# Mutations in a minibinder designed against a RidA family protein

Target, a RidA family protein from Actinomycetes: MDLVRQLISSGSPLEPQIGFSRAIRKGAHIAVAGTAPIGDDGMTVGQGDVYAQIVRCLDIAEAALTAAGASLGDVVRTRIMLTDVTRWKDAARAHGERFASVRPACTFVEVSRFIDPDWLVEVELDAIVD

Starting minibinder: RTIREVEVEFSAEPGDRPTFTARIPPEELRGATQVILRLRRKSDGLIESHPFLIDNEELRERNTATARSQGGGSASAYETAVLVVR

In silico complex, binder last:
Amino acid sequence: MDLVRQLISSGSPLEPQIGFSRAIRKGAHIAVAGTAPIGDDGMTVGQGDVYAQIVRCLDIAEAALTAAGASLGDVVRTRIMLTDVTRWKDAARAHGERFASVRPACTFVEVSRFIDPDWLVEVELDAIVD
Amino acid sequence: RTIREVEVEFSAEPGDRPTFTARIPPEELRGATQVILRLRRKSDGLIESHPFLIDNEELRERNTATARSQGGGSASAYETAVLVVR
């Protein structure tokens, strides 16, 4: 029985250089890397707005899950990282709108900073298909 | 999700990983949320999926999606497919 191994790419040239992917599927398990709220032009979507930034992160993560043959309904773990955890309610609102019926294991945690100071949040997910 | 047969062009500079460009018929992009260019390496079956959200500038302006393979080898080492998600 051969397990399918699939890499999902963001197109960044850093992926092969550093050795990472937007997401990876191995068999039933999909891991989505820490996802920042980046628009197609490389600029931050939702400047100053935690809710809007989480929505963008989830849109990107959902696209990666779809590319891997899964959906948000397959998500078992979410991790919401914020630079200011006191703003968790806006993040929780965006999360709840997407995951109300899925109810994955969820963590909110404060981190010191992200690579880009405009990013207020990053999101990472795990999914299991079947 | 319906996949139309789509021509995929490739290019490679000597020493570089190949790039693959799919041209998507404009009618297929209506109502789409993303396009996925999928590369499957023949030697071991590794799948590389390159999603392009519909707000991607290349898709919006030129109806193309361009991906560089993460693995080595020539363009002929890969099978390609294009999926449109609605």

All structures and binding effects described here, however plausible, were computed rather than measured.

## L53W

Leu53, on the binder's fifth strand, rested against target Ala63. L53W made little difference to predicted binding. Tryptophan touched the same alanine and found no further partner, so its extra bulk apparently went unused. The starting design remained the parent sequence.

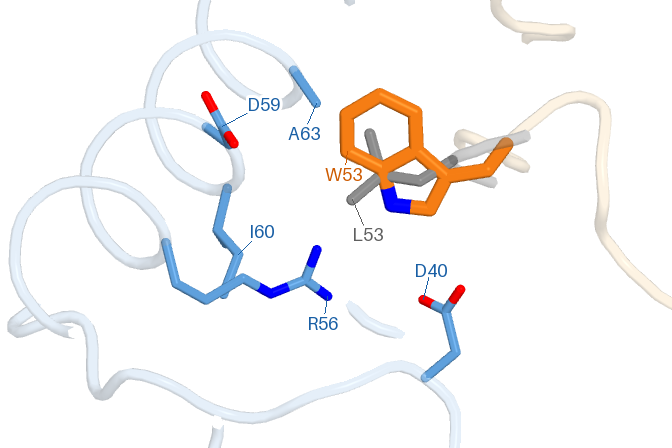
L53W near target Ile60 and Ala63, with the old side chain gray, the new one orange and target residues blue. Only one of the repeated predictions is pictured each time, with dashes for its possible hydrogen bonds; the text follows the consensus of the predictions, so the two can differ.

## I47T

Binder Ile47, on the same strand, lay against target Gln6 and formed backbone hydrogen bonds with Arg5 and Leu7. What I47T produced was essentially unaltered predicted binding, and it was not retained. Threonine kept the Gln6 and Leu7 contacts but lost the Arg5 bond. Like isoleucine, it branches at the β-carbon and favors strands, which may explain the tolerance.

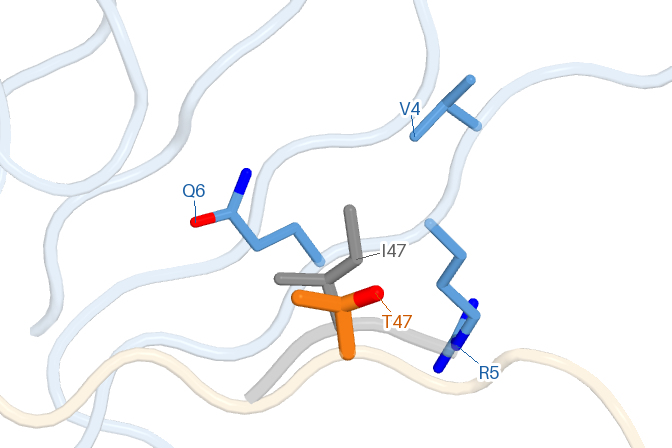
I47T beside target Val4, Arg5 and Gln6.

## L46K

The neighboring binder residue, Leu46, packed against target Arg5 and Leu7. Under L46K, predicted affinity moved downward, and the mutant could not be placed reliably on the target. Lysine probably covered Leu7 less well and brought a positive charge close to Arg5.

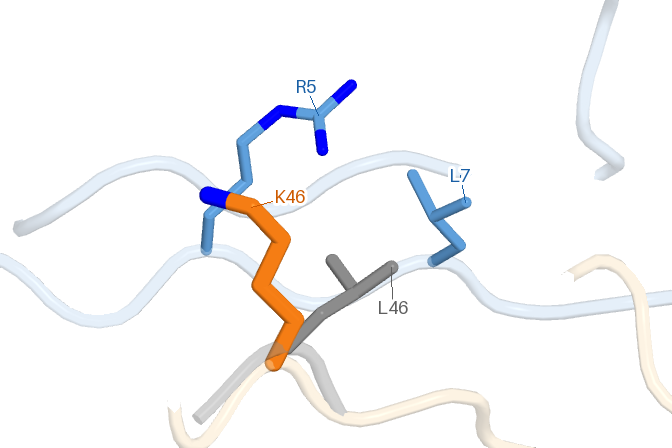
L46K overlaid on the parent's pose, with target Arg5 and Leu7.

## I47Y

Tyrosine next replaced binder Ile47, which touched target Gln6 within the paired strands. With I47Y, predicted affinity fell, and no dependable binding arrangement emerged. A large ring without β-branching may have disturbed the pairing.

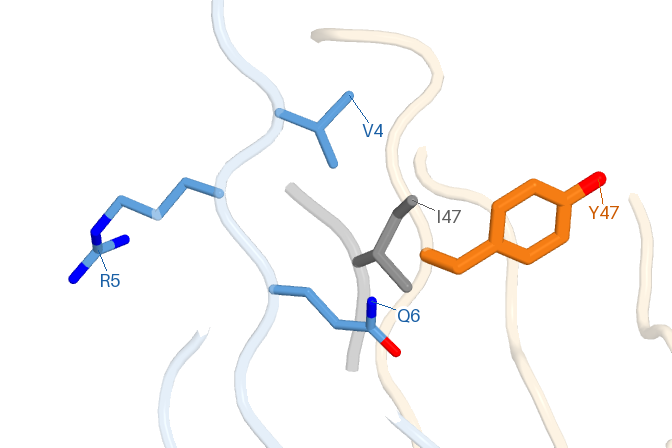
I47Y overlaid on the parent's pose, with target Val4, Arg5 and Gln6.

## N56R

Asn56, in a binder loop, touched and hydrogen-bonded to target Asp40. N56R helped predicted binding, and this mutant became the parent sequence.

Arginine only grazed Asp40, so no direct salt bridge accounted for the gain. Binder Glu57, however, lost both its backbone hydrogen bond and its like-charge approach to Asp40, while binder Asp55 moved closer to it. A more positive loop may have suited this acidic neighbor. Binder Arg1 and Gln34 also gained hydrogen bonds to target Thr66 and the Ala63 backbone, respectively, although these had appeared with L53W without net benefit.

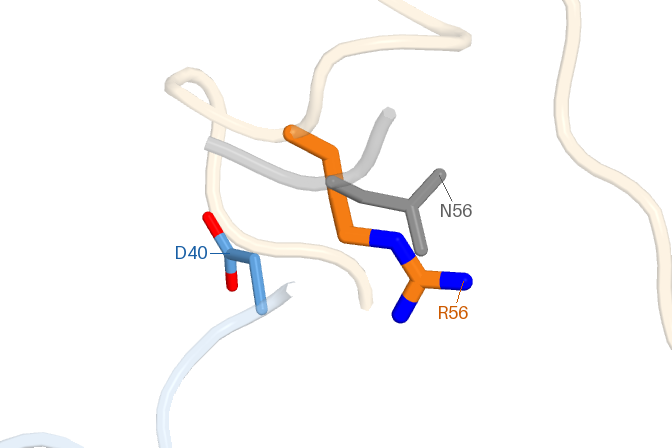
N56R with target Asp40.

## E57R

Glu57, in the binder's first helix, now had no consistent contact with the target. What E57R produced was much weaker predicted binding, with no well-defined complex. The contacts offered no explanation for so large a loss.

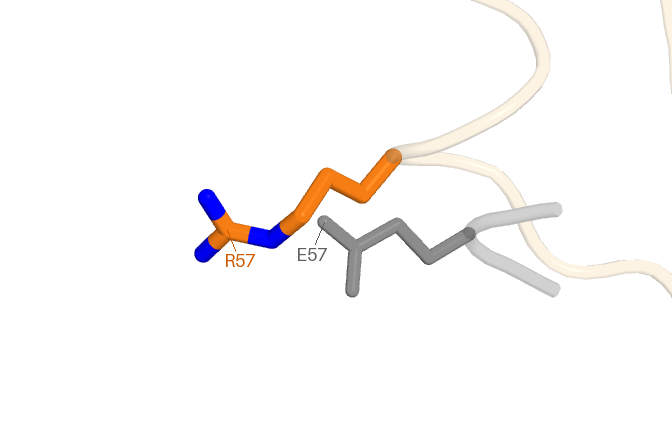
E57R overlaid on the parent's pose, with no target residue close enough to be drawn.

## Q70L

Gln70, in another binder loop, hydrogen-bonded to target Ser9. Under Q70L, modelled affinity moved downward. Leucine packed against target Leu7 and Ser9, but its side chain could not hydrogen-bond, and binder Gln34 also lost its bond to the target's Ala63 backbone. The added nonpolar contact seemingly failed to compensate.

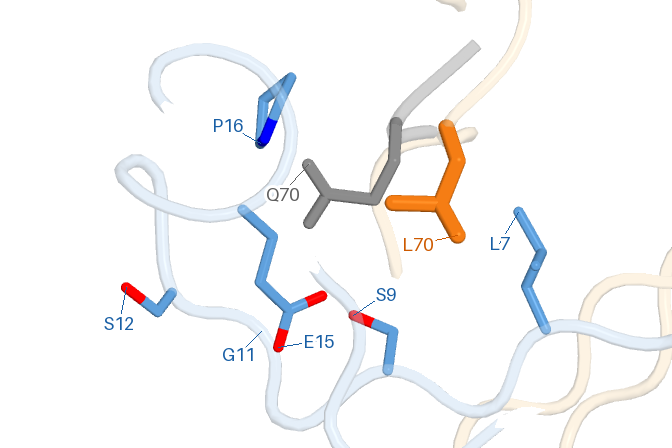
Q70L near target Leu7, Ser9 and Glu15.

## I47Y in the N56R background

In this parent sequence, binder Ile47 still touched target Gln6 and bonded to the Leu7 backbone. With I47Y, predicted affinity fell sharply. Again the binder had no reliable placement, suggesting that the loop mutation had not relieved the ring's poor fit.

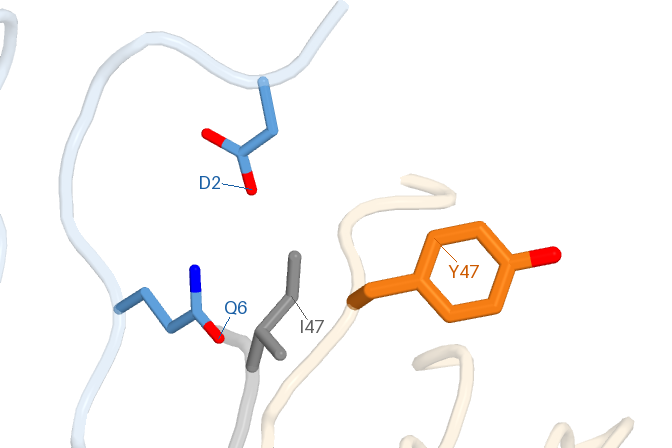
I47Y overlaid on the N56R parent's pose, with target Asp2 and Gln6.

## I36L

Ile36, on the binder's fourth strand, sat against Ala67 of a target helix. I36L hurt predicted binding. Leucine still touched Ala67, so the contacts alone did not explain the decline. Isoleucine's β-branched shape may have fitted more closely or supported the strand better.

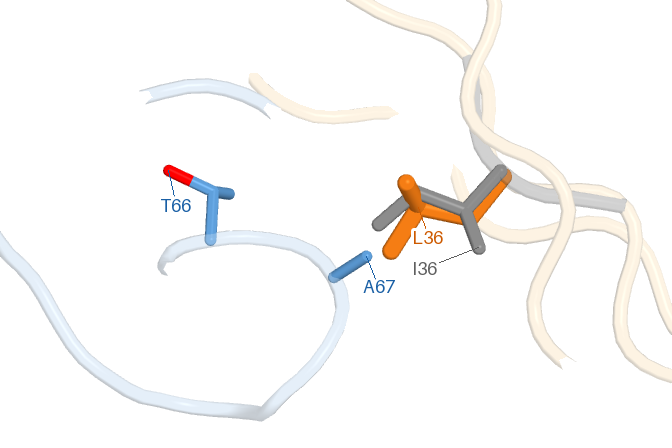
I36L facing target Thr66 and Ala67.

## I47L

Binder Ile47, the partner of target Gln6 and Leu7, was next exchanged for its isomer. What I47L produced was far weaker predicted binding, and the mutant's position on the target became uncertain. Leucine matches isoleucine in size and hydrophobicity, so its failure, set against the earlier tolerance of threonine, pointed to β-branching as the important property.

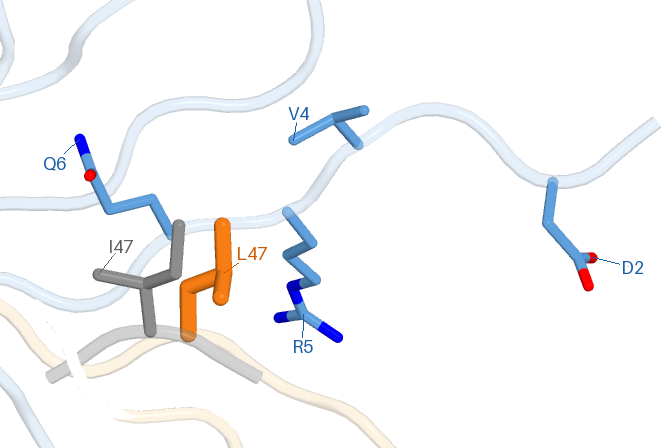
I47L beside target Val4, Arg5 and Gln6.

## Q34E

Gln34, on the binder's fourth strand, packed against target Ala63 and Thr66 and hydrogen-bonded to the Ala63 backbone. Under Q34E, predicted affinity dropped steeply, and no convincing complex formed. Glutamate has nearly the same shape but cannot donate a hydrogen bond to a backbone carbonyl. It probably left an unsatisfied charge against the helix.

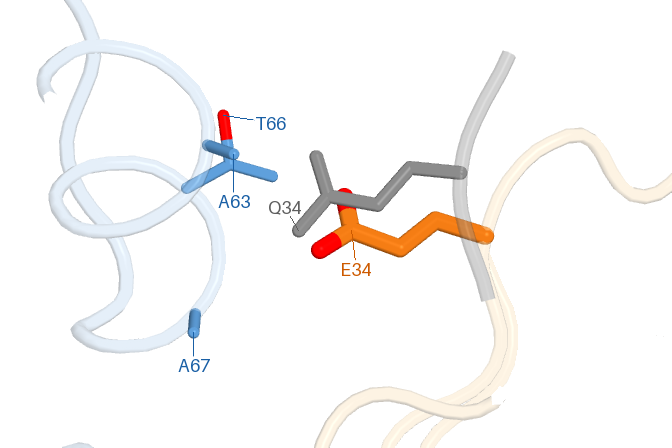
Q34E facing target Ala63, Thr66 and Ala67.

## I47H

Histidine was then substituted for binder Ile47, opposite target Gln6 and bonded to the Leu7 backbone. With I47H, computed affinity fell greatly, leaving no trustworthy binding geometry. Like tyrosine and leucine, histidine lacks a β-branch, consistent with a need to hold this strand extended.

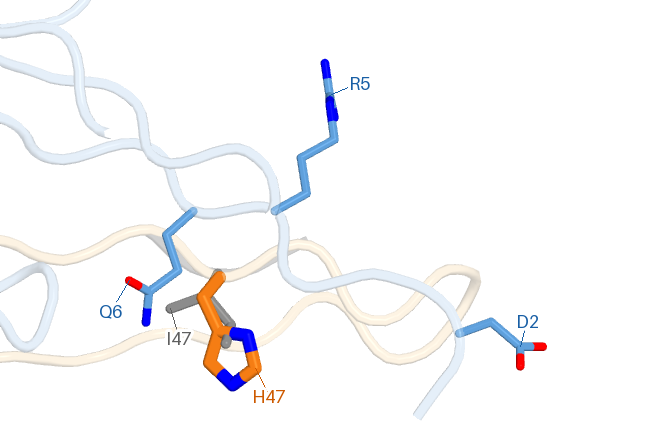
I47H beside target Asp2, Arg5 and Gln6.

## T80I

Thr80, on the binder's seventh strand, made no lasting contact with the target. T80I improved predicted binding and was carried forward, making N56R/T80I the parent sequence. Isoleucine made no lasting contact either, so the interface did not explain the gain. A more hydrophobic β-branched residue may have stabilized the binder's own sheet.

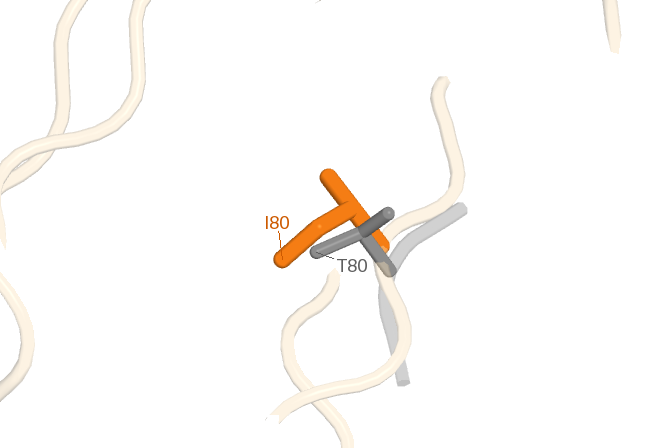
T80I, with no target residue close enough to be drawn.

## E57K

Binder Glu57 only brushed target Asp40 in this parent sequence. What E57K produced was practically unchanged predicted binding, and it was not kept. Lysine likewise remained at the fringe of Asp40. Its tolerance suggested that positive charge alone had not caused the loss with E57R, although the parent sequences differed.

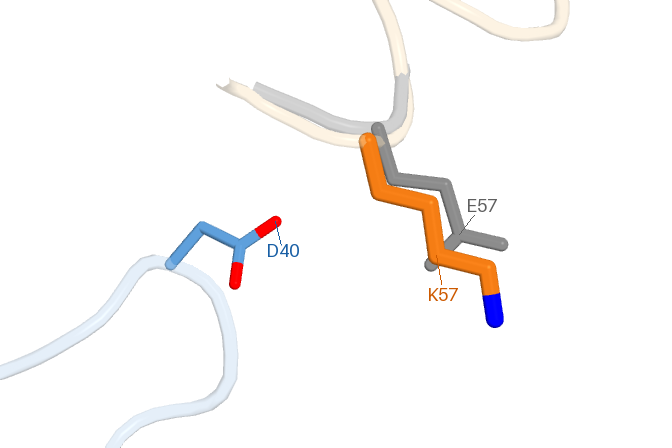
E57K with target Asp40.

## P51F

Pro51, on the binder's fifth strand, touched target Ile8 and Ala67. Under P51F, predicted affinity moved strongly upward, and the mutant became the parent sequence.

Phenylalanine kept those partners and also reached target Ser9, Ser10, Arg22, Ile60, Ala63 and Ala64, occupying a largely nonpolar pocket between strand and helix. Its backbone hydrogen-bonded to Ser9, plausibly through the amide hydrogen that proline lacks. Fuller packing and extended strand pairing probably both contributed, although this mutant could not separate them. Elsewhere, binder Ser49 gained contact with target Ala67 and binder Arg56 bonded to the Ser10 backbone, while binder Leu46 left target Arg5.

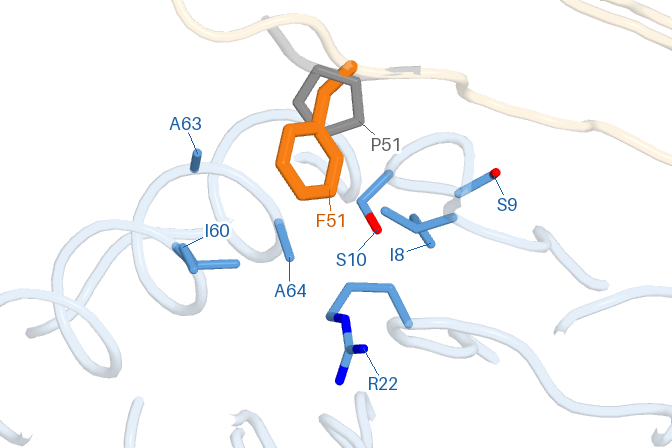
P51F among target Ile8, Ser9, Ser10, Arg22, Ile60, Ala63 and Ala64.

## I36K

Binder Ile36 still packed against target Ala67. With I36K, predicted affinity fell markedly, and the mutation was discarded. Lysine kept that contact and added a hydrogen bond to the Ala67 backbone. However, binder Ser49 lost target Ala67, binder Phe51 lost Ile60, and the salt bridge from binder Asp55 to target Arg56 disappeared. A long, charged side chain probably unsettled the neighboring packing and, like leucine, lacked isoleucine's β-branch.

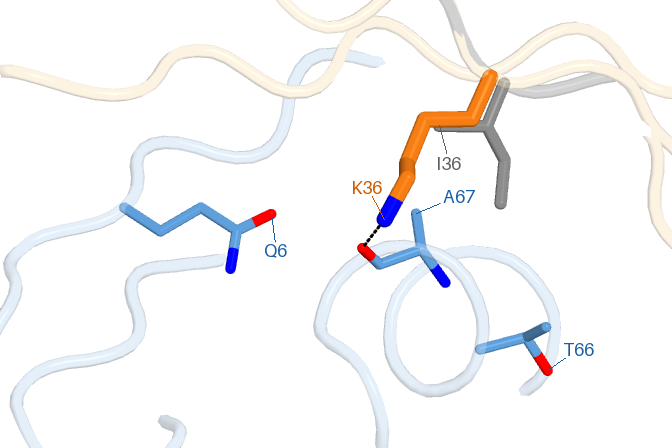
I36K near target Gln6, Thr66 and Ala67.

## The final design

The best design overall was P51F/N56R/T80I, with a confidently modelled interface and far stronger predicted binding than the starting design.

Final sequence: RTIREVEVEFSAEPGDRPTFTARIPPEELRGATQVILRLRRKSDGLIESHFFLIDREELRERNTATARSQGGGSASAYEIAVLVVR

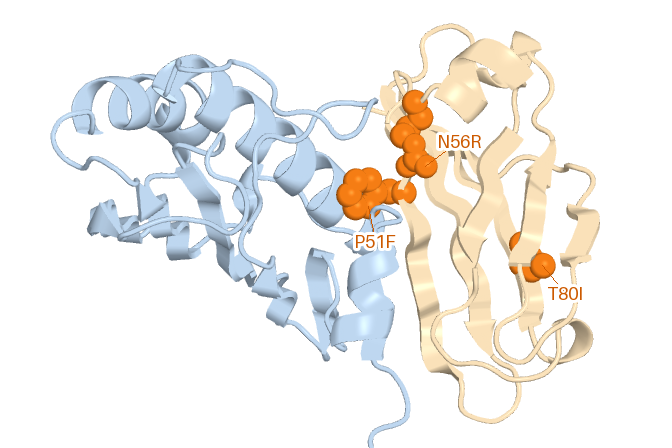
The final complex, with the target pale blue, the binder pale orange and the mutated side chains as orange spheres.

## What the target favored

The predictions favored a binder strand that paired, through positions 47, 49 and 51, with the backbone of target Arg5, Leu7 and Ser9. Position 51 did best with an aromatic side chain, phenylalanine, reaching toward target Ile8, Ile60 and Ala64. Position 47 appeared to need β-branching, and position 46 preferred leucine to lysine against target Leu7.

Along the target helix, the models favored a neutral hydrogen-bond donor at binder position 34 and isoleucine at 36. Glutamine at binder position 70 supplied polar contacts to target Ser9 and, in the final complex, Glu15. Arginine at binder position 56 and isoleucine at 80 helped for less certain reasons.

The predictions argued against proline at binder position 51, leucine or rings at 47, lysine at 36 or 46, glutamate at 34, leucine at 36 or 70, and arginine at 57.